# Reading a nanobody interface on a DUF1902 protein, one candidate at a time

Target, a DUF1902 domain-containing protein from Sphingomonadaceae: MRESFELKVHLDRDEDTGRWFVSSSDIPGLWLEADNPVALMERIASAAPELIELNLDEIVESCRARQDGVRVKEWKPTARPSIRPVFDSPLELAYV

Starting nanobody, 112 residues: EVQLVESGGGLVQAGGSLRLSCVASGIIISNNVLAWYRQPPGNERDWVATILGDATFYADSVKGRFTVSRDNAKNTLYLQMNSLEPEDTATYYCWDFTNRIWGQGTLVTVSS

Predicted structure:
Amino acid sequence: MRESFELKVHLDRDEDTGRWFVSSSDIPGLWLEADNPVALMERIASAAPELIELNLDEIVESCRARQDGVRVKEWKPTARPSIRPVFDSPLELAYV
Amino acid sequence: EVQLVESGGGLVQAGGSLRLSCVASGIIISNNVLAWYRQPPGNERDWVATILGDATFYADSVKGRFTVSRDNAKNTLYLQMNSLEPEDTATYYCWDFTNRIWGQGTLVTVSS
Repeated sequence: MRESFELKVHLDRDEDTGRWFVSSSDIPGLWLEADNPVALMERIASAAPELIELNLDEIVESCRARQDGVRVKEWKPTARPSIRPVFDSPLELAYV
Repeated sequence: EVQLVESGGGLVQAGGSLRLSCVASGIIISNNVLAWYRQPPGNERDWVATILGDATFYADSVKGRFTVSRDNAKNTLYLQMNSLEPEDTATYYCWDFTNRIWGQGTLVTVSS
């Protein structure tokens, strides 16, 4: 049985500047931008662990009604969530 | 337990080729964002390549020489390294963004 749940982070592209940014997030306080989606994901990976830990109670409460197939309990470090990026703009726009 | 294990590193002459493997266990990586990083001796860890679904991204220093790929049936991430240069000498690490897990690294040494 899995002991983790999934936090979604939506990434979108600003049409005017071409920069990529976090448009919505299950992680409170995670507002970031970068020149391309790879750079943005690196910044998310750097910032997310602390924000998840600081906001754990809020995250667990928010996930209780939304999690499909995940049993929500007292969350400890050994049952940490995964992060799923959701791309709201086509990746081919991010020429690398 | 979830882990990523790199292999395929070794000593190779400049101009040569190597293929690195990163085998995942305890997780399924088919839909994850995966990357290769490298740490040259005495330096910080640098990004090399990322695979996002079918899209691939490369650092400028390796474009045209390195290819990242994934074999979902084997739950394995690959890095094909061609036209190797001494500057490519480093410990290479795989990284799973989705689960935030690093592998242990595999050493590549490129001699002139």

The site was largely hydrophobic, spanning the target's helical V38, M41, I44, A45 and L91, strand residues I83, P85 and F87, and loop residues A94 and V96. Its charged residues included E42 and R80. Numbering runs sequentially along each chain, without an antibody scheme.

Every structure and binding outcome here came from computation rather than experiment. Each candidate was built on the best design so far and compared with it.

## 1. Positions 57 and 98

The changes were F to Y at position 57 (CDR2) and T to L at position 98 (CDR3). F57 had packed against target V38, A94 and V96, while T98 hydrogen-bonded backbone to backbone with target I83.

Together they yielded a far looser predicted binder and were dropped. The model could not place it reliably, leaving neither change individually to blame.

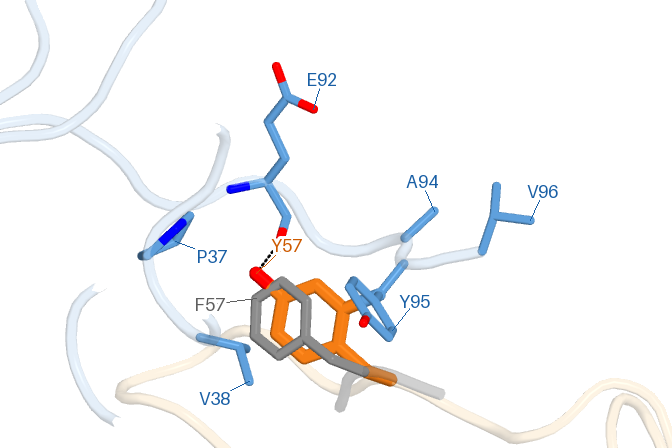
F to Y at position 57 near target V38, A94 and V96, with the old side chain gray, the new one orange and target residues blue. These views use one predicted model apiece and draw its polar contacts as dashes; the text goes by what most predictions agree on, which may be fewer bonds.

## 2. Positions 99 and 100

CDR3 took N to H at position 99 and R to L at position 100. Both old residues had backbone hydrogen bonds with target R80. R100 also contacted target P81 and I83, and put its positive charge near R80's.

This variant was a keeper, predicted to bind better. H99 only grazed target R80 and S82, while L100 retained the backbone bond and packed against target A45, P49 and I83. Trading charge repulsion for hydrophobic contact plausibly helped, though the changes were not separated.

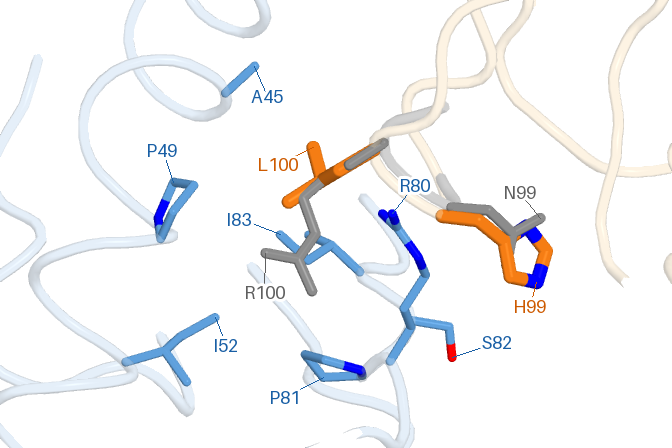
N to H at position 99 and R to L at position 100, near target A45, P49, R80 and I83.

## 3. Position 31

N to I at position 31 replaced a CDR1 residue with no steady target contact.

The change was neutral for predicted binding and was not kept. I31 found no lasting partner either, although binder L100 lost its bond to target R80.

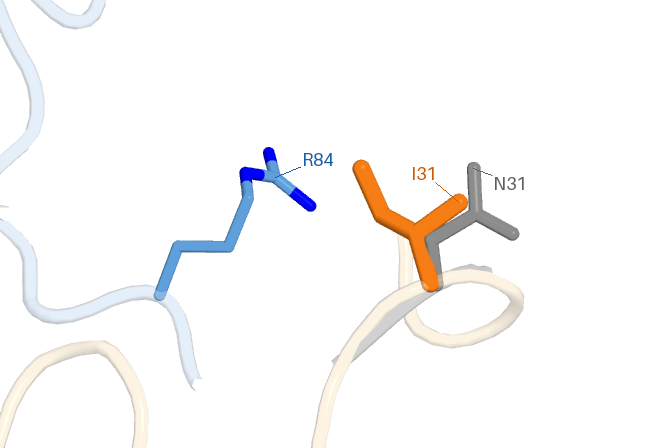
N to I at position 31, with target R84.

## 4. Position 55

A to R at position 55 lengthened a CDR2 residue that had brushed target L91 and Y95.

Predicted target engagement was comparable, so alanine stayed. R55 packed against target L91 and E92, but binder T56 and F57 lost contacts with target Y95. Gains and losses may have cancelled.

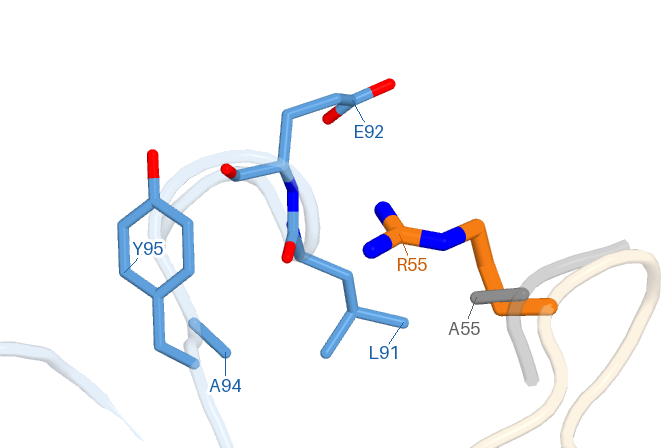
A to R at position 55, near target L91, E92 and Y95.

## 5. Position 52

L to V at position 52 shortened a CDR2 side chain resting on target M41, F87 and L91.

One would expect this variant to bind more tightly, and it became the best design so far. V52 retained target F87 and L91, and binder F57 gained L91 while losing target Y95. The smaller residue perhaps let the loop settle better.

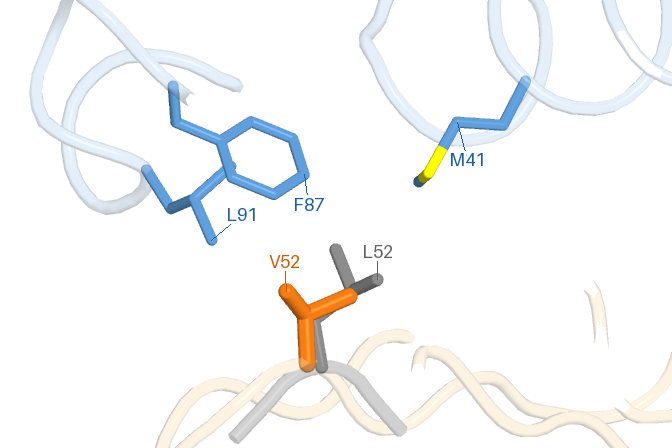
L to V at position 52, beside target M41, F87 and L91.

## 6. Positions 52 and 100

V to L at position 52 came with L to V at position 100. V52 had touched target F87 and L91; L100 had touched target A45, P49 and I83.

The pair gave a far weaker predicted binder, with no dependable pose, and was discarded. Since L52 had been accommodated in candidate 2, suspicion fell on V100, whose branching close to the backbone may suit this loop poorly.

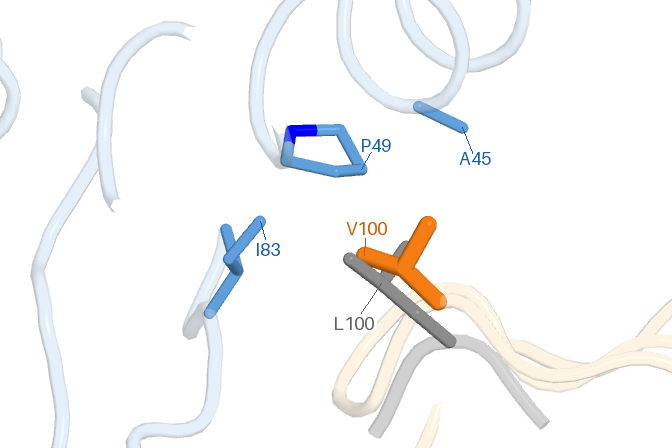
L to V at position 100, near target A45, P49 and I83.

## 7. Positions 33 and 97

The changes were V to S at position 33 (CDR1) and F to L at position 97 (CDR3). Both old residues had packed against target M41 and P85, with F97 also covering I44, A45 and I83.

This one was a drop, predicted to bind far worse. S33 made only glancing contact, and L97 lost target I44 and I83. Both changes thinned the central hydrophobic packing, so either could have mattered.

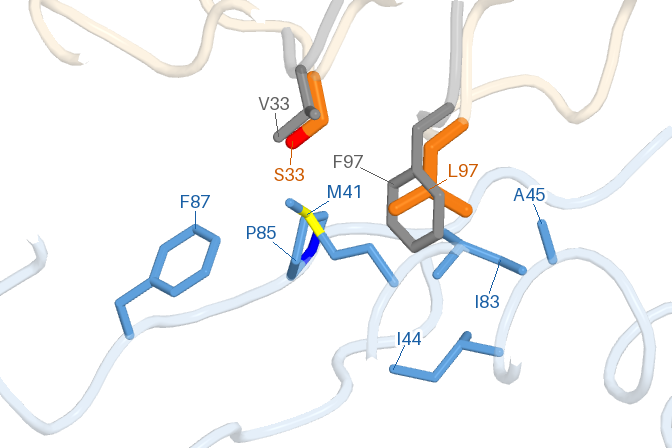
V to S at position 33 and F to L at position 97, around target M41, I83 and P85.

## 8. Position 57

F to L at position 57 removed a ring lying against target V38, L91 and A94.

This was neutral for predicted binding, and phenylalanine stayed. L57 merely skimmed target P37, V38 and L91, suggesting that close packing here was dispensable.

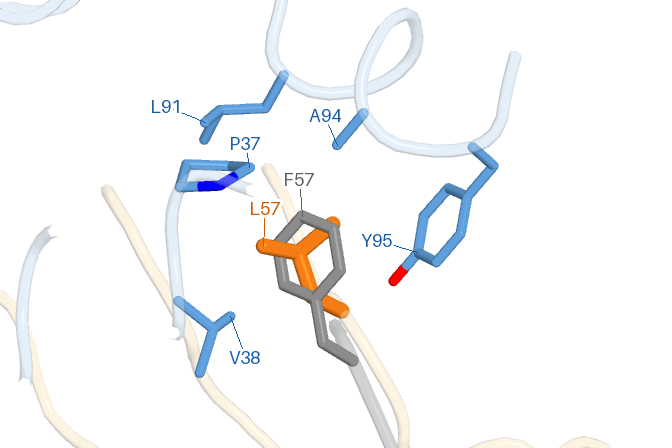
F to L at position 57, near target P37, V38 and L91.

## 9. Positions 57 and 99

F to Y at position 57 accompanied H to N at position 99. F57 had contacted target V38, L91 and A94, while H99 lightly touched target R80 and S82.

Modelled engagement fell sharply, and neither was kept. Y57 hydrogen-bonded to the backbone of target L91 and E92 but left V38 and A94; N99 just brushed target S82. The hydroxyl may have drawn the ring out of place, though tyrosine was never tested alone.

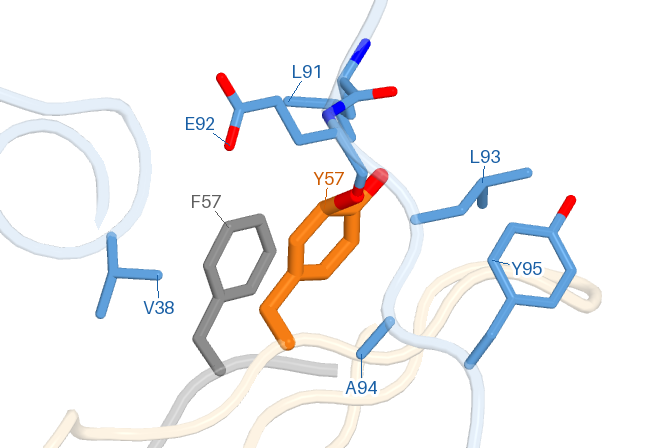
F to Y at position 57, with target V38, L91, E92 and A94.

## 10. Position 33

V to I at position 33 added a carbon to a side chain packed against target M41 and P85.

The variant would be expected to bind far more weakly, so valine stayed. I33 added target F87, while binder A55 lost target L91. Crowding is possible, but the contacts did not explain so large a loss.

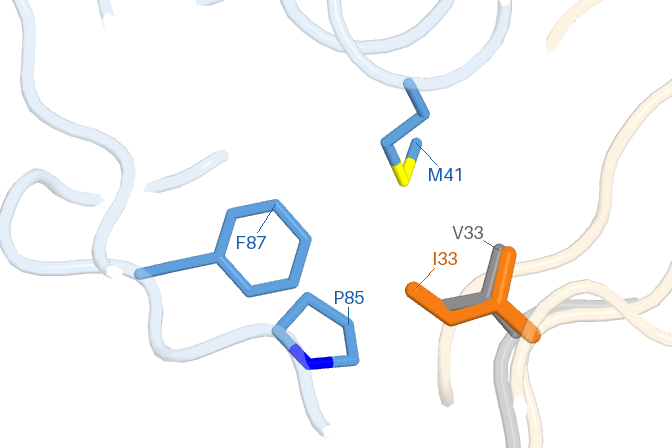
V to I at position 33, beside target M41, P85 and F87.

## 11. Position 98

T to N at position 98 altered the residue whose backbone paired with target I83.

It yielded a far tighter predicted binder and was carried forward. N98 preserved the pairing and added a side-chain hydrogen bond to I83's backbone, probably securing CDR3 along the strand. Binder V33 also gained target F87, and binder H99 packed against target S82.

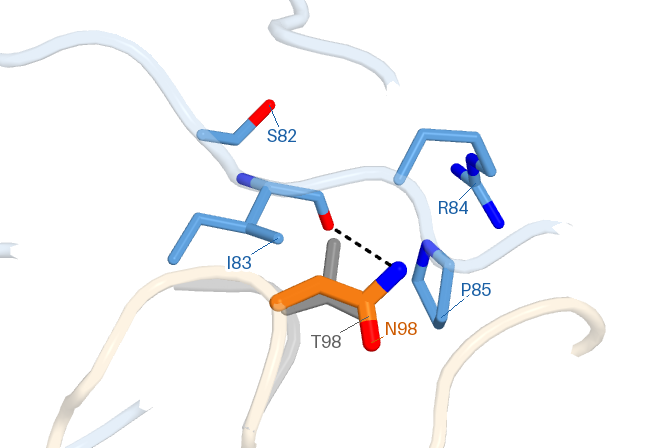
T to N at position 98, alongside target S82, I83, R84 and P85.

## 12. Positions 31 and 98

N to S at position 31 came with N to T at position 98. N31 by now had a backbone hydrogen bond with target R84, and N98 bonded to target I83 through both backbone and side chain.

The variant was dropped, with far worse predicted binding. S31 had no steady contact, and T98 kept only the backbone pairing. Undoing the previous gain could account for this, although S31 may have contributed.

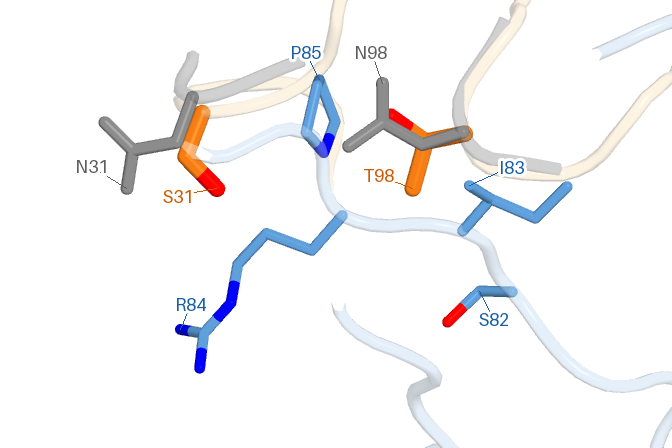
N to S at position 31 and N to T at position 98, near target I83 and R84.

## 13. Positions 50 and 98

T to Y at position 50 (CDR2) joined N to S at position 98. T50 had rested on target V38, and N98 had gripped target I83's backbone.

The combination was unfavorable for predicted binding and was set aside. S98 kept both kinds of bond and Y50 added target M41, but binder N31, V33 and A55 each lost a contact. The bulky tyrosine may have shifted the fit, though its effect was not isolated.

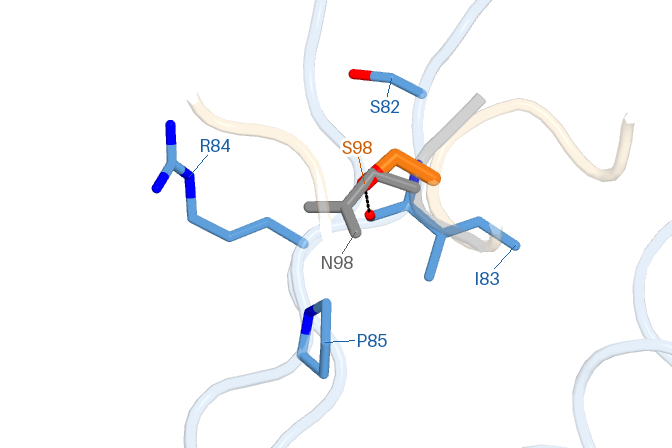
N to S at position 98, alongside target S82, I83 and R84.

## 14. Positions 97 and 99

The changes were F to L at position 97 and H to D at position 99. F97 had covered target M41, I44, A45, I83 and P85; H99 had bonded to target R80 and packed against S82.

Predicted engagement was reduced, so both were dropped. L97 lost target I44 and A45, while D99 kept the backbone bond but lost target S82. Either loss might explain the decline.

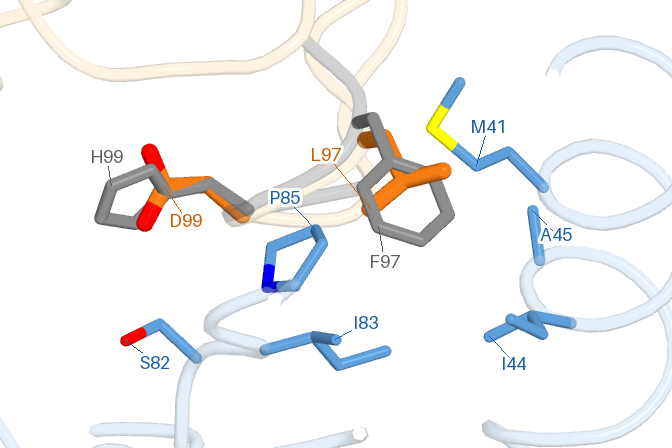
F to L at position 97 and H to D at position 99, near target I44, A45 and S82.

## 15. Position 57

F to W at position 57 enlarged the ring against target V38, L91, A94 and V96.

One would expect about equally tight binding, and phenylalanine remained. W57 held those contacts and added target P37. As with leucine, size seemed to matter little here.

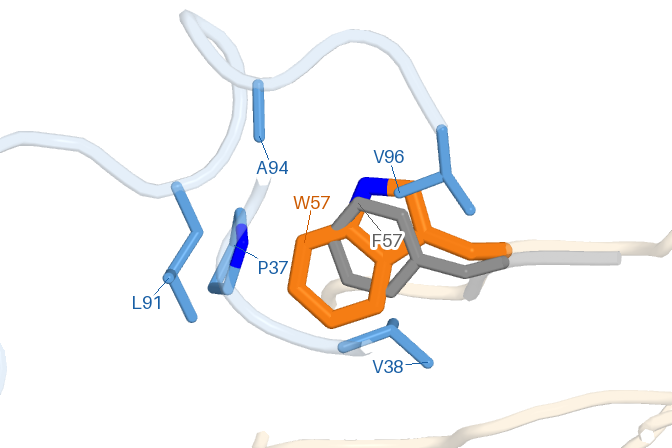
F to W at position 57, near target P37, V38, L91, A94 and V96.

## 16. Position 100

L to N at position 100 put a polar group where leucine had packed against target A45, P49, R80 and I83.

The change gave an equivalent predicted binder and was not adopted. N100 only grazed target A45 and P49, so leucine's packing seemed optional. Candidate 2 may have owed more to removing arginine or adding histidine.

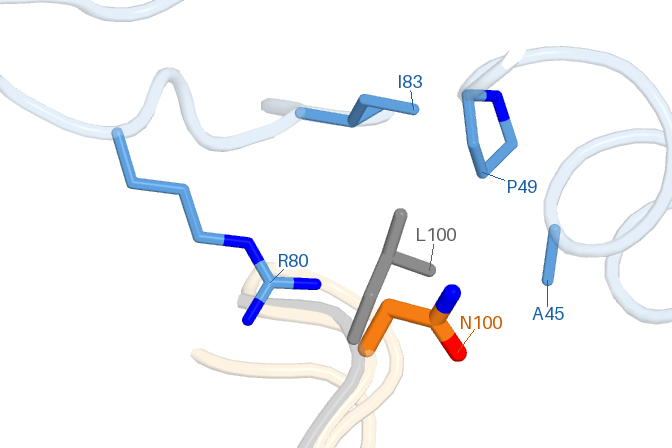
L to N at position 100, with target A45, P49, R80 and I83.

## 17. Positions 97 and 98

F to Q at position 97 accompanied N to D at position 98. F97 had occupied the target patch around M41, I44 and P85, with N98 bonded to target I83.

This was a drop, predicted to bind far worse and lacking a reliable pose. Glutamine is a poor match for a hydrophobic patch, and aspartate cannot donate asparagine's side-chain hydrogen bond; either could have been responsible.

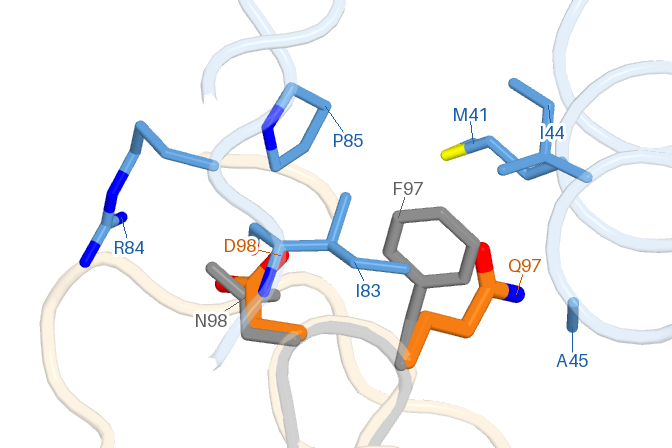
F to Q at position 97 and N to D at position 98, overlaid on the earlier design's pose near target M41, I83 and P85.

## What this target wants from a binder

Candidate 11 was the best overall, with a confidently modelled interface and far better predicted binding than the start. It carried L to V at position 52, T to N at position 98, N to H at position 99 and R to L at position 100.

Final sequence: EVQLVESGGGLVQAGGSLRLSCVASGIIISNNVLAWYRQPPGNERDWVATIVGDATFYADSVKGRFTVSRDNAKNTLYLQMNSLEPEDTATYYCWDFNHLIWGQGTLVTVSS

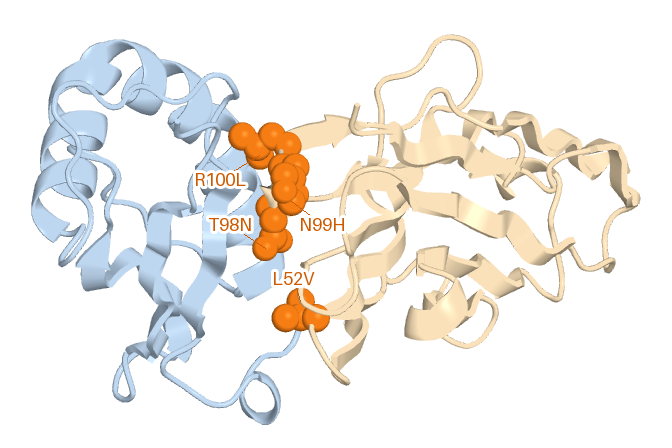
The final complex, with the target pale blue, the binder pale orange and side chains differing from the start as orange spheres.

The predictions favor a CDR3 with asparagine at 98, bonded to target I83's backbone, and phenylalanine at 97, covering the hydrophobic patch from target M41 to P85. Every replacement of F97 fared worse, though always alongside another change. Compact valines suited binder positions 33 and 52, near target F87. Framework Y37 and W47 contacted target E42 and V38, respectively, but were never varied.

Binder position 57 accepted phenylalanine, leucine or tryptophan, and position 100 accepted leucine or asparagine beside H99. The predictions argue against isoleucine at 33 and, less directly, against tyrosine at 57 and valine or arginine at 100. Extra contacts alone were no guarantee of better predicted binding.